A binder for this site on the molybdopterin synthase sulfur carrier subunit from Bryopsida had to cover exposed aromatic and aliphatic side chains, many of them on strands, while also meeting the polar and acidic groups among them. Burying a hydrophobic surface is generally favorable, but a polar group that loses its water needs a new partner. All structures and outcomes described here were predicted by computation, and none was measured in a laboratory.

The target sequence was: MEGSQQEYVGSGKEKVGEVQALLFAKAQELAGVSQITLEIQKGWTTANCFEAVMTKYPALKAIRSCMMVALNHDYVTEPVAVKDGDELALIPPISGG

The starting design, a minibinder of 66 residues, was: SEERERFRESLRRIATLFRIAARLIKKERELANDEDEDPEEEEEIRILIKPTITAMSALEEELEKQ

Predicted structure:
């Protein structure tokens, strides 16, 4: 039934929350900004946030495979659910060493 | 002013890196004291420490030049 439109969809204009993404070193240089505010949707993880950043700042794709991601000061190696007020850090490893 | 805001943003980023490094070091110490801990997990944590410290140093150098 298509009649469930306004209960769920019509009131869904509010964002679920925001995540701050901090960019360091080469990531900051390539993106041209040191901080990004990401609007998050229900069910988002760190992986969704990371892809949103790559989409908005395509230059970062050059270093995406080697970038370390931390959520609230802990590095993550698997997708982790995010919530309003969380902080991500995008930290590229040293190259050339 | 605009310069003061950039400085405050840089300090926030340094503080963030410091907290990340502190948590890694704490985890490394905890793993080193646990005989049953997975050696691969210890190595993963150790691999992350140096890049974190280097990112902090790079940011500190940027602040000195501005």
């Amino acid at each position: 039934m298509e009649g469930s439109q306004q209960e769920y969809v019509g009131s869904g204009k509010e964002k679920v929350g925001e995540v701050q993404a901090l960019l360091f070193a080469k990531a900051q240089e390539l993106a041209g900004v040191s901080q990004i505010t990401l609007e998050i949707q229900k069910g988002w993880t760190t992986a969704n946030c990371f892809e949103a950043v790559m989409t908005k700042y395509p230059a970062l794709k050059a270093i995406r495979s080697c970038m370390m991601v931390a959520l609230n000061h802990d590095y993550v190696t698997e997708p982790v659910a995010v919530k309003d007020g969380d902080e991500l850090a995008l930290i590229p490893p040293i190259s050339g060493g | 002013s605009e310069e003061r805001e950039r400085f405050r943003e840089s300090l926030r980023r340094i503080a963030t890196l410091f907290r990340i490094a502190a948590r890694l070091i704490k985890k490394e110490r905890e793993l080193a004291n646990d005989e049953d801990e997975d050696p691969e997990e210890e190595e993963e944590i150790r691999i992350l420490i140096k890049p974190t410290i280097t990112a902090m140093s790079a940011l500190e150098e940027e602040l000195e030049k501005q």

Helix 1 of the binder supplied most of the starting interface. Its Arg13, Thr16 and Leu17 gathered around target Phe24, Ile20 and Leu24 lay against target Tyr75, and Arg23 and Lys27 formed salt bridges with target Asp74. Helix 2 also reached Tyr75, through Leu48 and Thr52. A script chose the changes, making each candidate from the best design so far, here called the working design.

The first candidate combined R13M, R19S and T52F, and the modelled interface deteriorated sharply. Binder Arg13 had rested against target Leu22, Phe24 and Ser34, with hydrogen bonds to Gln28 and the Leu23 backbone. Binder Arg19 had touched target His73, and Thr52 had hydrogen-bonded to target Tyr75. Methionine and phenylalanine could not reproduce those bonds, but the candidate could not be placed reliably, and the loss could not be assigned to any one change. The starting design was kept.

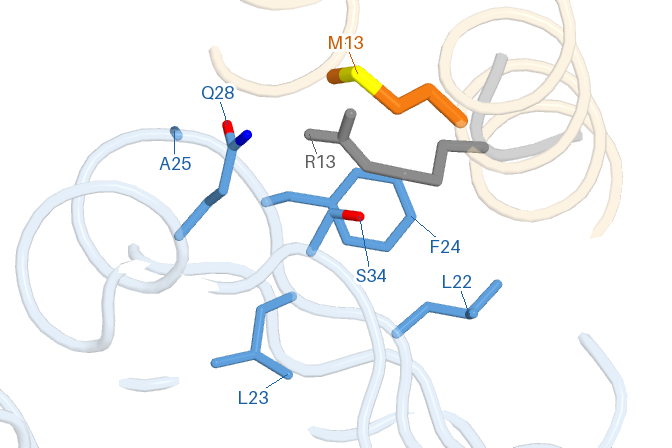
R13M is overlaid on the earlier pose near target Leu23, Phe24 and Gln28, with the old side chain gray, the new one orange and target residues blue. In every panel, a dashed line is a polar contact in that particular model; the description keeps to bonds found in a majority of the models.

I20K with E62A was strongly disfavored by the calculation. Binder Ile20 had nestled among target Ala70, His73 and Tyr75, whereas Glu62 only grazed target Gln28. No dependable binding arrangement emerged. Putting a charged lysine into a partly aromatic hollow seemed the likelier cause, although the changes were not tested separately. Neither was retained.

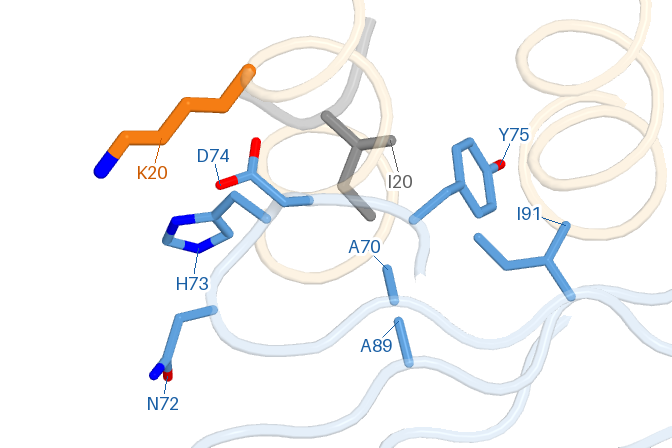
I20K is overlaid on the earlier pose among target Ala70, His73 and Tyr75.

Together, R19E, L48F and L59R produced a large predicted loss and were discarded. Binder Arg19 had contacted target His73, Leu48 had lain against target Met68 and Tyr75, and Leu59 had met target Phe24. The candidate's position on the target was uncertain. A rigid ring at 48 may have crowded its neighbors, or a charge at 59 may have spoiled a hydrophobic contact, and the charge reversal at 19 could also have contributed.

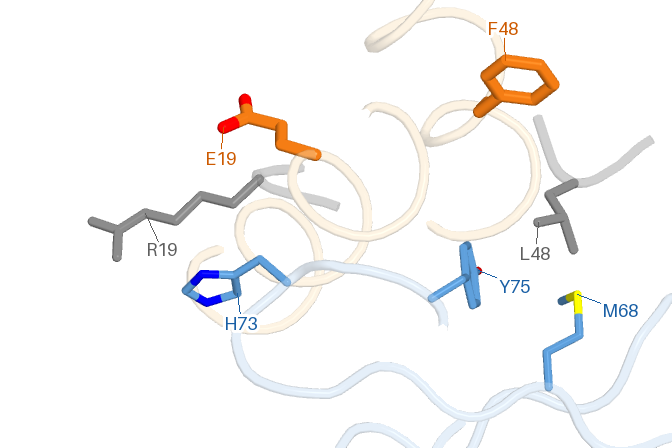
L48F and R19E are superimposed on the earlier pose with target Met68, His73 and Tyr75.

R19Q alone left the modelled interface essentially unchanged. Glutamine leaned on target His73 as arginine had, which suggested that this contact did not depend on a positive charge. With no clear gain, the working design kept Arg19.

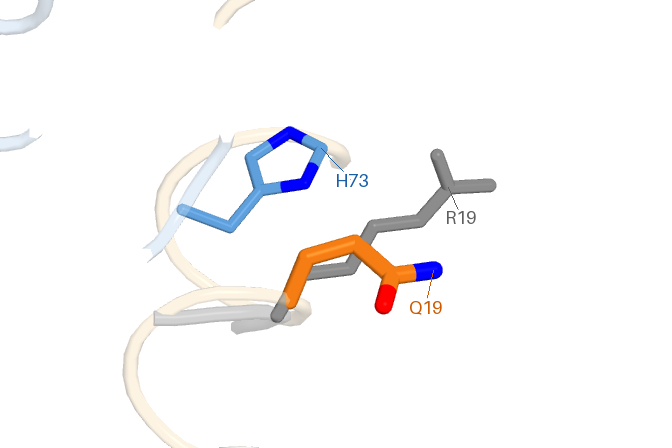
R19Q is shown beside target His73.

The candidate carrying R13E, I47E and S57D was superior by the score and became the working design. Binder Glu13 stayed against target Phe24 and formed a hydrogen bond to the Ala25 backbone, giving up arginine's contacts with target Leu22, Leu23, Gln28 and Ser34. A carboxylate can accept a hydrogen bond from a backbone amide, which plausibly suited this loop. Positions 47 and 57 had no persistent target contact before or after.

Elsewhere, binder Ala55, Ala58 and Leu59 gained contact with target Ile94 as Thr54 lost it, and binder Thr16 parted from target Leu22 and Glu87. The gain may therefore have come from a resettling of the helices, and it could not be credited to Glu13 alone.

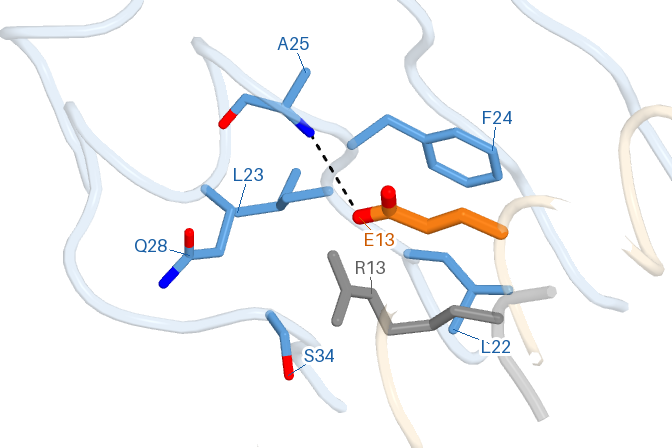
R13E is shown with target Leu22, Leu23, Phe24, Ala25, Gln28 and Ser34.

L48Y was expected to reduce affinity greatly. Binder Leu48 had been resting on target Tyr75, and with tyrosine in its place the calculation found no convincing complex. Both candidates with an aromatic residue at 48 had now fared badly, and this one isolated the position, suggesting that a broad, flat ring fitted poorly there. Leucine stayed.

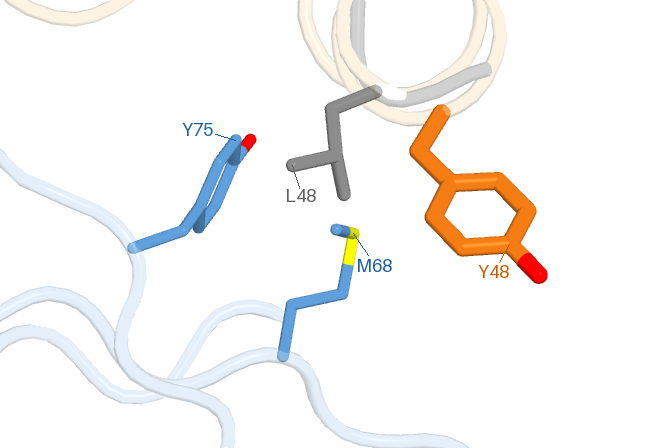
L48Y is laid over the earlier pose next to target Met68 and Tyr75.

With R12S and L24D, the modelled interface deteriorated severely, and both changes were dropped. In the working design, binder Arg12 touched target Leu22 and hydrogen-bonded to Gln35, while binder Leu24 covered part of target Tyr75. The new contacts could not be established. Serine was probably too short to replace arginine, and aspartate would be costly to bury against an aromatic ring, so either change could have been responsible.

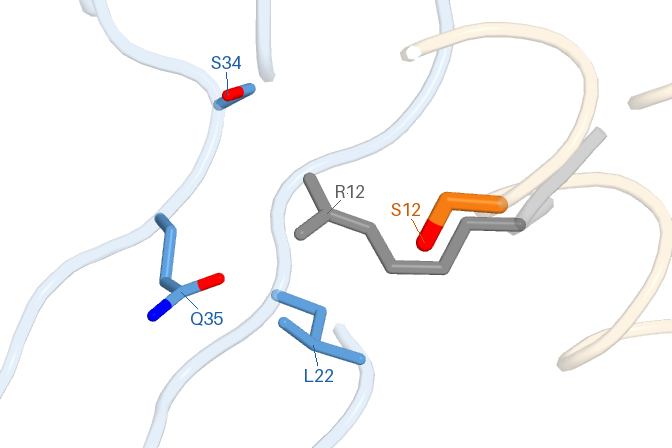
R12S is shown near target Leu22, Ser34 and Gln35.

L17M proved far inferior by the score and was set aside. Binder Leu17 had bridged target Phe24 and Ile91, but the methionine candidate had no well-defined placement. Both side chains are hydrophobic and similar in volume, so the result pointed to shape: branched leucine may have filled this space in a way that a longer, more flexible chain could not.

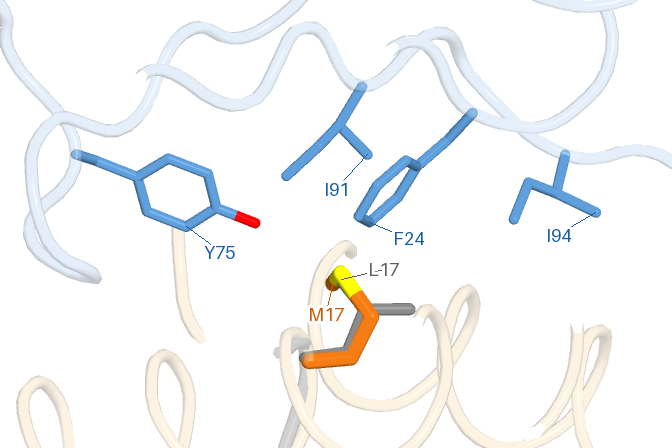
L17M is shown among target Phe24, Tyr75, Ile91 and Ile94.

The calculation was about indifferent to E43A. Neither glutamate nor alanine at this helix 2 position made lasting contact with the target, consistent with a residue outside the interface. The working design retained Glu43.

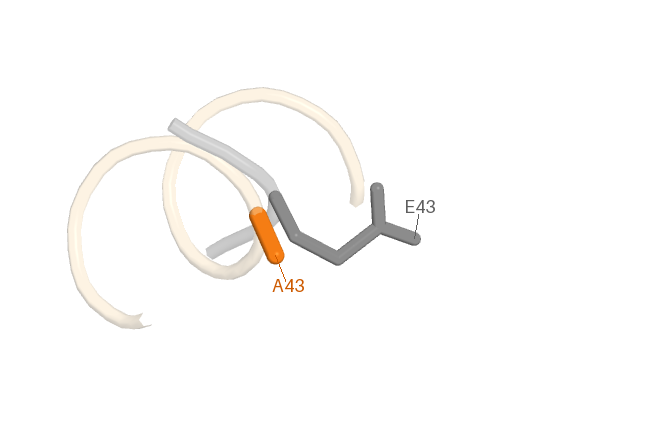
E43A is shown with no target residue close enough to be drawn.

Pairing T16L with L48A gave a predicted loss. Binder Leu16 kept threonine's contact with target Phe24 and reached Ala89 and Ile91 as well, but Ala48 only brushed target Tyr75. Binder Leu17 also lost target Phe24, and Ile20 lost target Ala70. The larger residue at 16 may have displaced its neighbors, or the smaller one at 48 may have left a gap. Extra contacts at one position did not ensure a better interface overall, and the pair was not adopted.

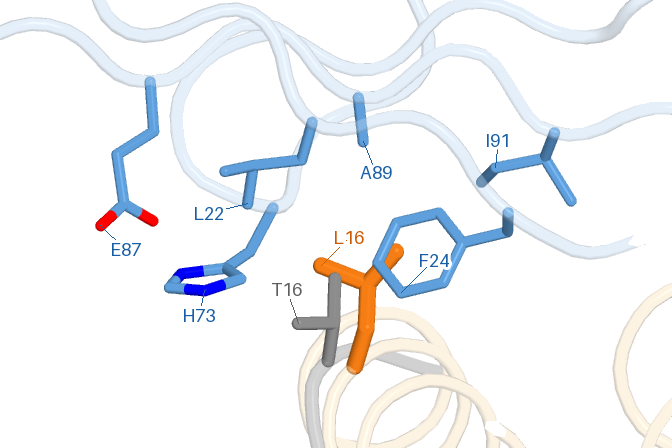
T16L is shown with target residues including Phe24, Ala89 and Ile91.

L17F was heavily disfavored by the calculation. No trustworthy arrangement replaced the one in which binder Leu17 met target Phe24 and Ile91. Taken with L17M, this implied that hydrophobicity alone was insufficient here and that leucine's particular shape mattered. Leu17 again remained.

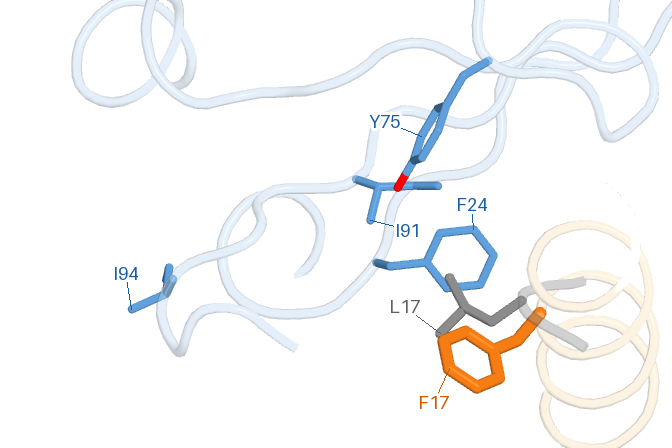
L17F is shown among target Phe24, Tyr75, Ile91 and Ile94.

P51M improved the modelled interface and was carried forward. Binder Pro51 had touched target Met68 and Pro93 at the start, but by this stage it had no stable contact. Methionine reached target Met68 and Tyr75, plausibly because its flexible, nonpolar chain could adapt to their surfaces. Replacing proline also restored a backbone hydrogen-bond donor within helix 2, so a more regular helix may have contributed.

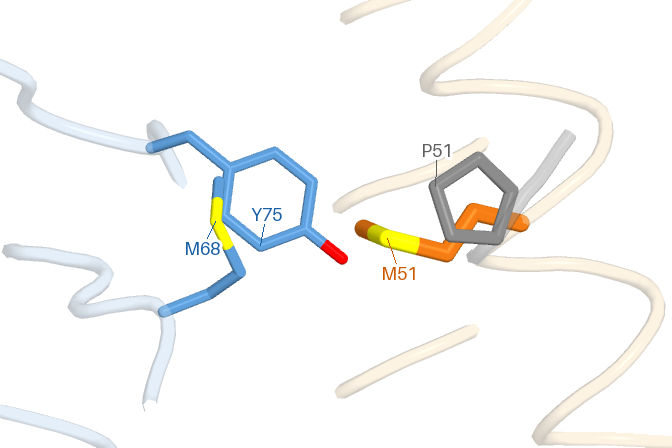
P51M is shown beside target Met68 and Tyr75.

A candidate with R12H, E13F and R19Y was expected to reduce affinity substantially. Binder Arg12 had hydrogen-bonded to target Gln35, Glu13 had engaged target Phe24 and the Ala25 backbone, and Arg19 had touched target His73. Phenylalanine could not preserve the backbone bond, and rings may have fitted poorly where flexible polar chains had been. Without a reliable model of the complex, these possibilities could not be separated. None of the changes was kept.

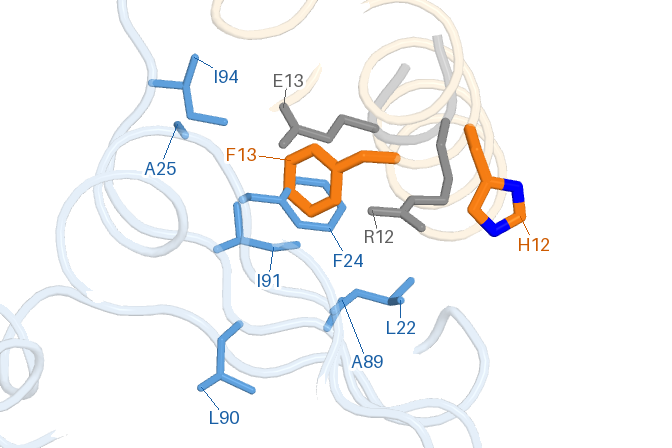
E13F and R12H are overlaid on the earlier pose near target Leu22, Phe24, Ala25 and Ile91.

T16V with K50R brought a predicted gain, and both entered the working design. Binder Val16 contacted target Phe24 as threonine had, while neither residue at 50 held a steady contact. Binder Arg12 gained a hydrogen bond to the target Ser34 backbone, and Ile20 lost touch with target Ala70. Valine resembles threonine with a methyl in place of the hydroxyl, which may have suited a position that no longer hydrogen-bonded to target Glu87. Its effect was not isolated from that of K50R, however.

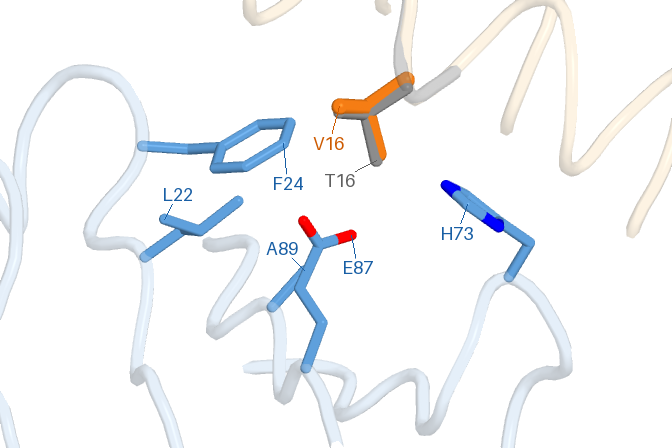
T16V is shown with target Leu22, Phe24, His73, Glu87 and Ala89.

A55V was inferior by the score, so alanine was retained. Valine still touched target Ile94, but binder Leu59 lost that residue, Ala58 lost target Ser95, and Arg12 lost its bond to the target Ser34 backbone. The added bulk may have acted as a wedge, holding nearby parts of the binder away from the target.

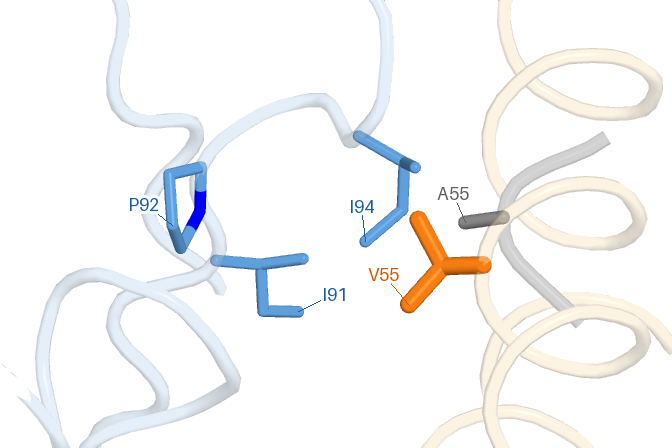
A55V is shown near target Ile91, Pro92 and Ile94.

L24W caused a steep predicted loss and was not taken up. Binder Leu24 had sat against target Tyr75, and the tryptophan candidate could not be positioned with confidence. The indole was probably too large for the space. Along with the earlier candidate containing L24D, this suggested a preference for a nonpolar side chain of moderate size.

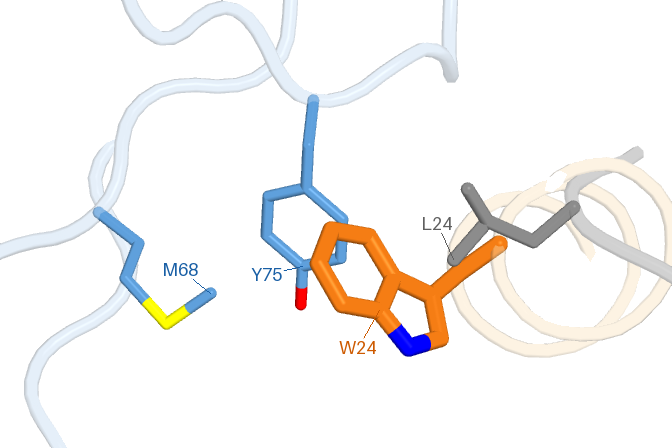
L24W is shown beside target Met68 and Tyr75.

The best design overall carried R13E, T16V, I47E, K50R, P51M and S57D. It was far superior to the start by the score, and its interface was predicted with confidence.

Its sequence was: SEERERFRESLREIAVLFRIAARLIKKERELANDEDEDPEEEEEIRELIRMTITAMDALEEELEKQ

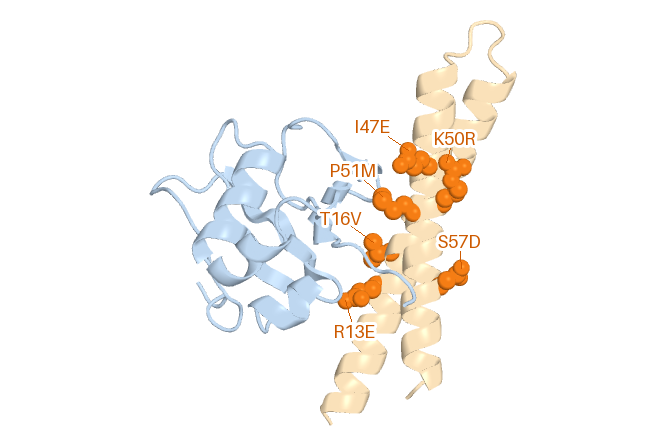
The whole final complex is shown with the target pale blue, the binder pale orange and the side chains that differ from the start as orange spheres.

For this target, the predictions favored closely fitted aliphatic side chains around the exposed aromatic rings. Binder Val16 and Leu17 covered target Phe24, with Leu17 also meeting Ile91. Binder Ile20, Leu24 and Leu48 surrounded target Tyr75, and methionine was preferred to proline at 51, beside target Met68. Binder Ala55, Ala58 and Leu59 accommodated target Ile94, and keeping position 55 small was favored.

Around this core, the favored design offered polar partners: Glu13 for the target Ala25 backbone, Glu9 and Arg12 for target Ser34, Arg12 also for target Gln35, Thr52 for target Tyr75, and Arg23 and Lys27 for target Asp74. None of these was tested by a single change, so their individual value remained uncertain. Binder position 19, beside target His73, tolerated glutamine, and position 43 tolerated alanine.

The predictions argued most clearly against the aromatic replacements tried at binder positions 17, 24 and 48, and against even methionine at 17. Charges at 20, 24 and 59 also appeared only in strongly disfavored candidates, though always alongside other changes. The pattern they favored kept the leucines at 17, 24 and 48 in the core and the charged side chains at its rim.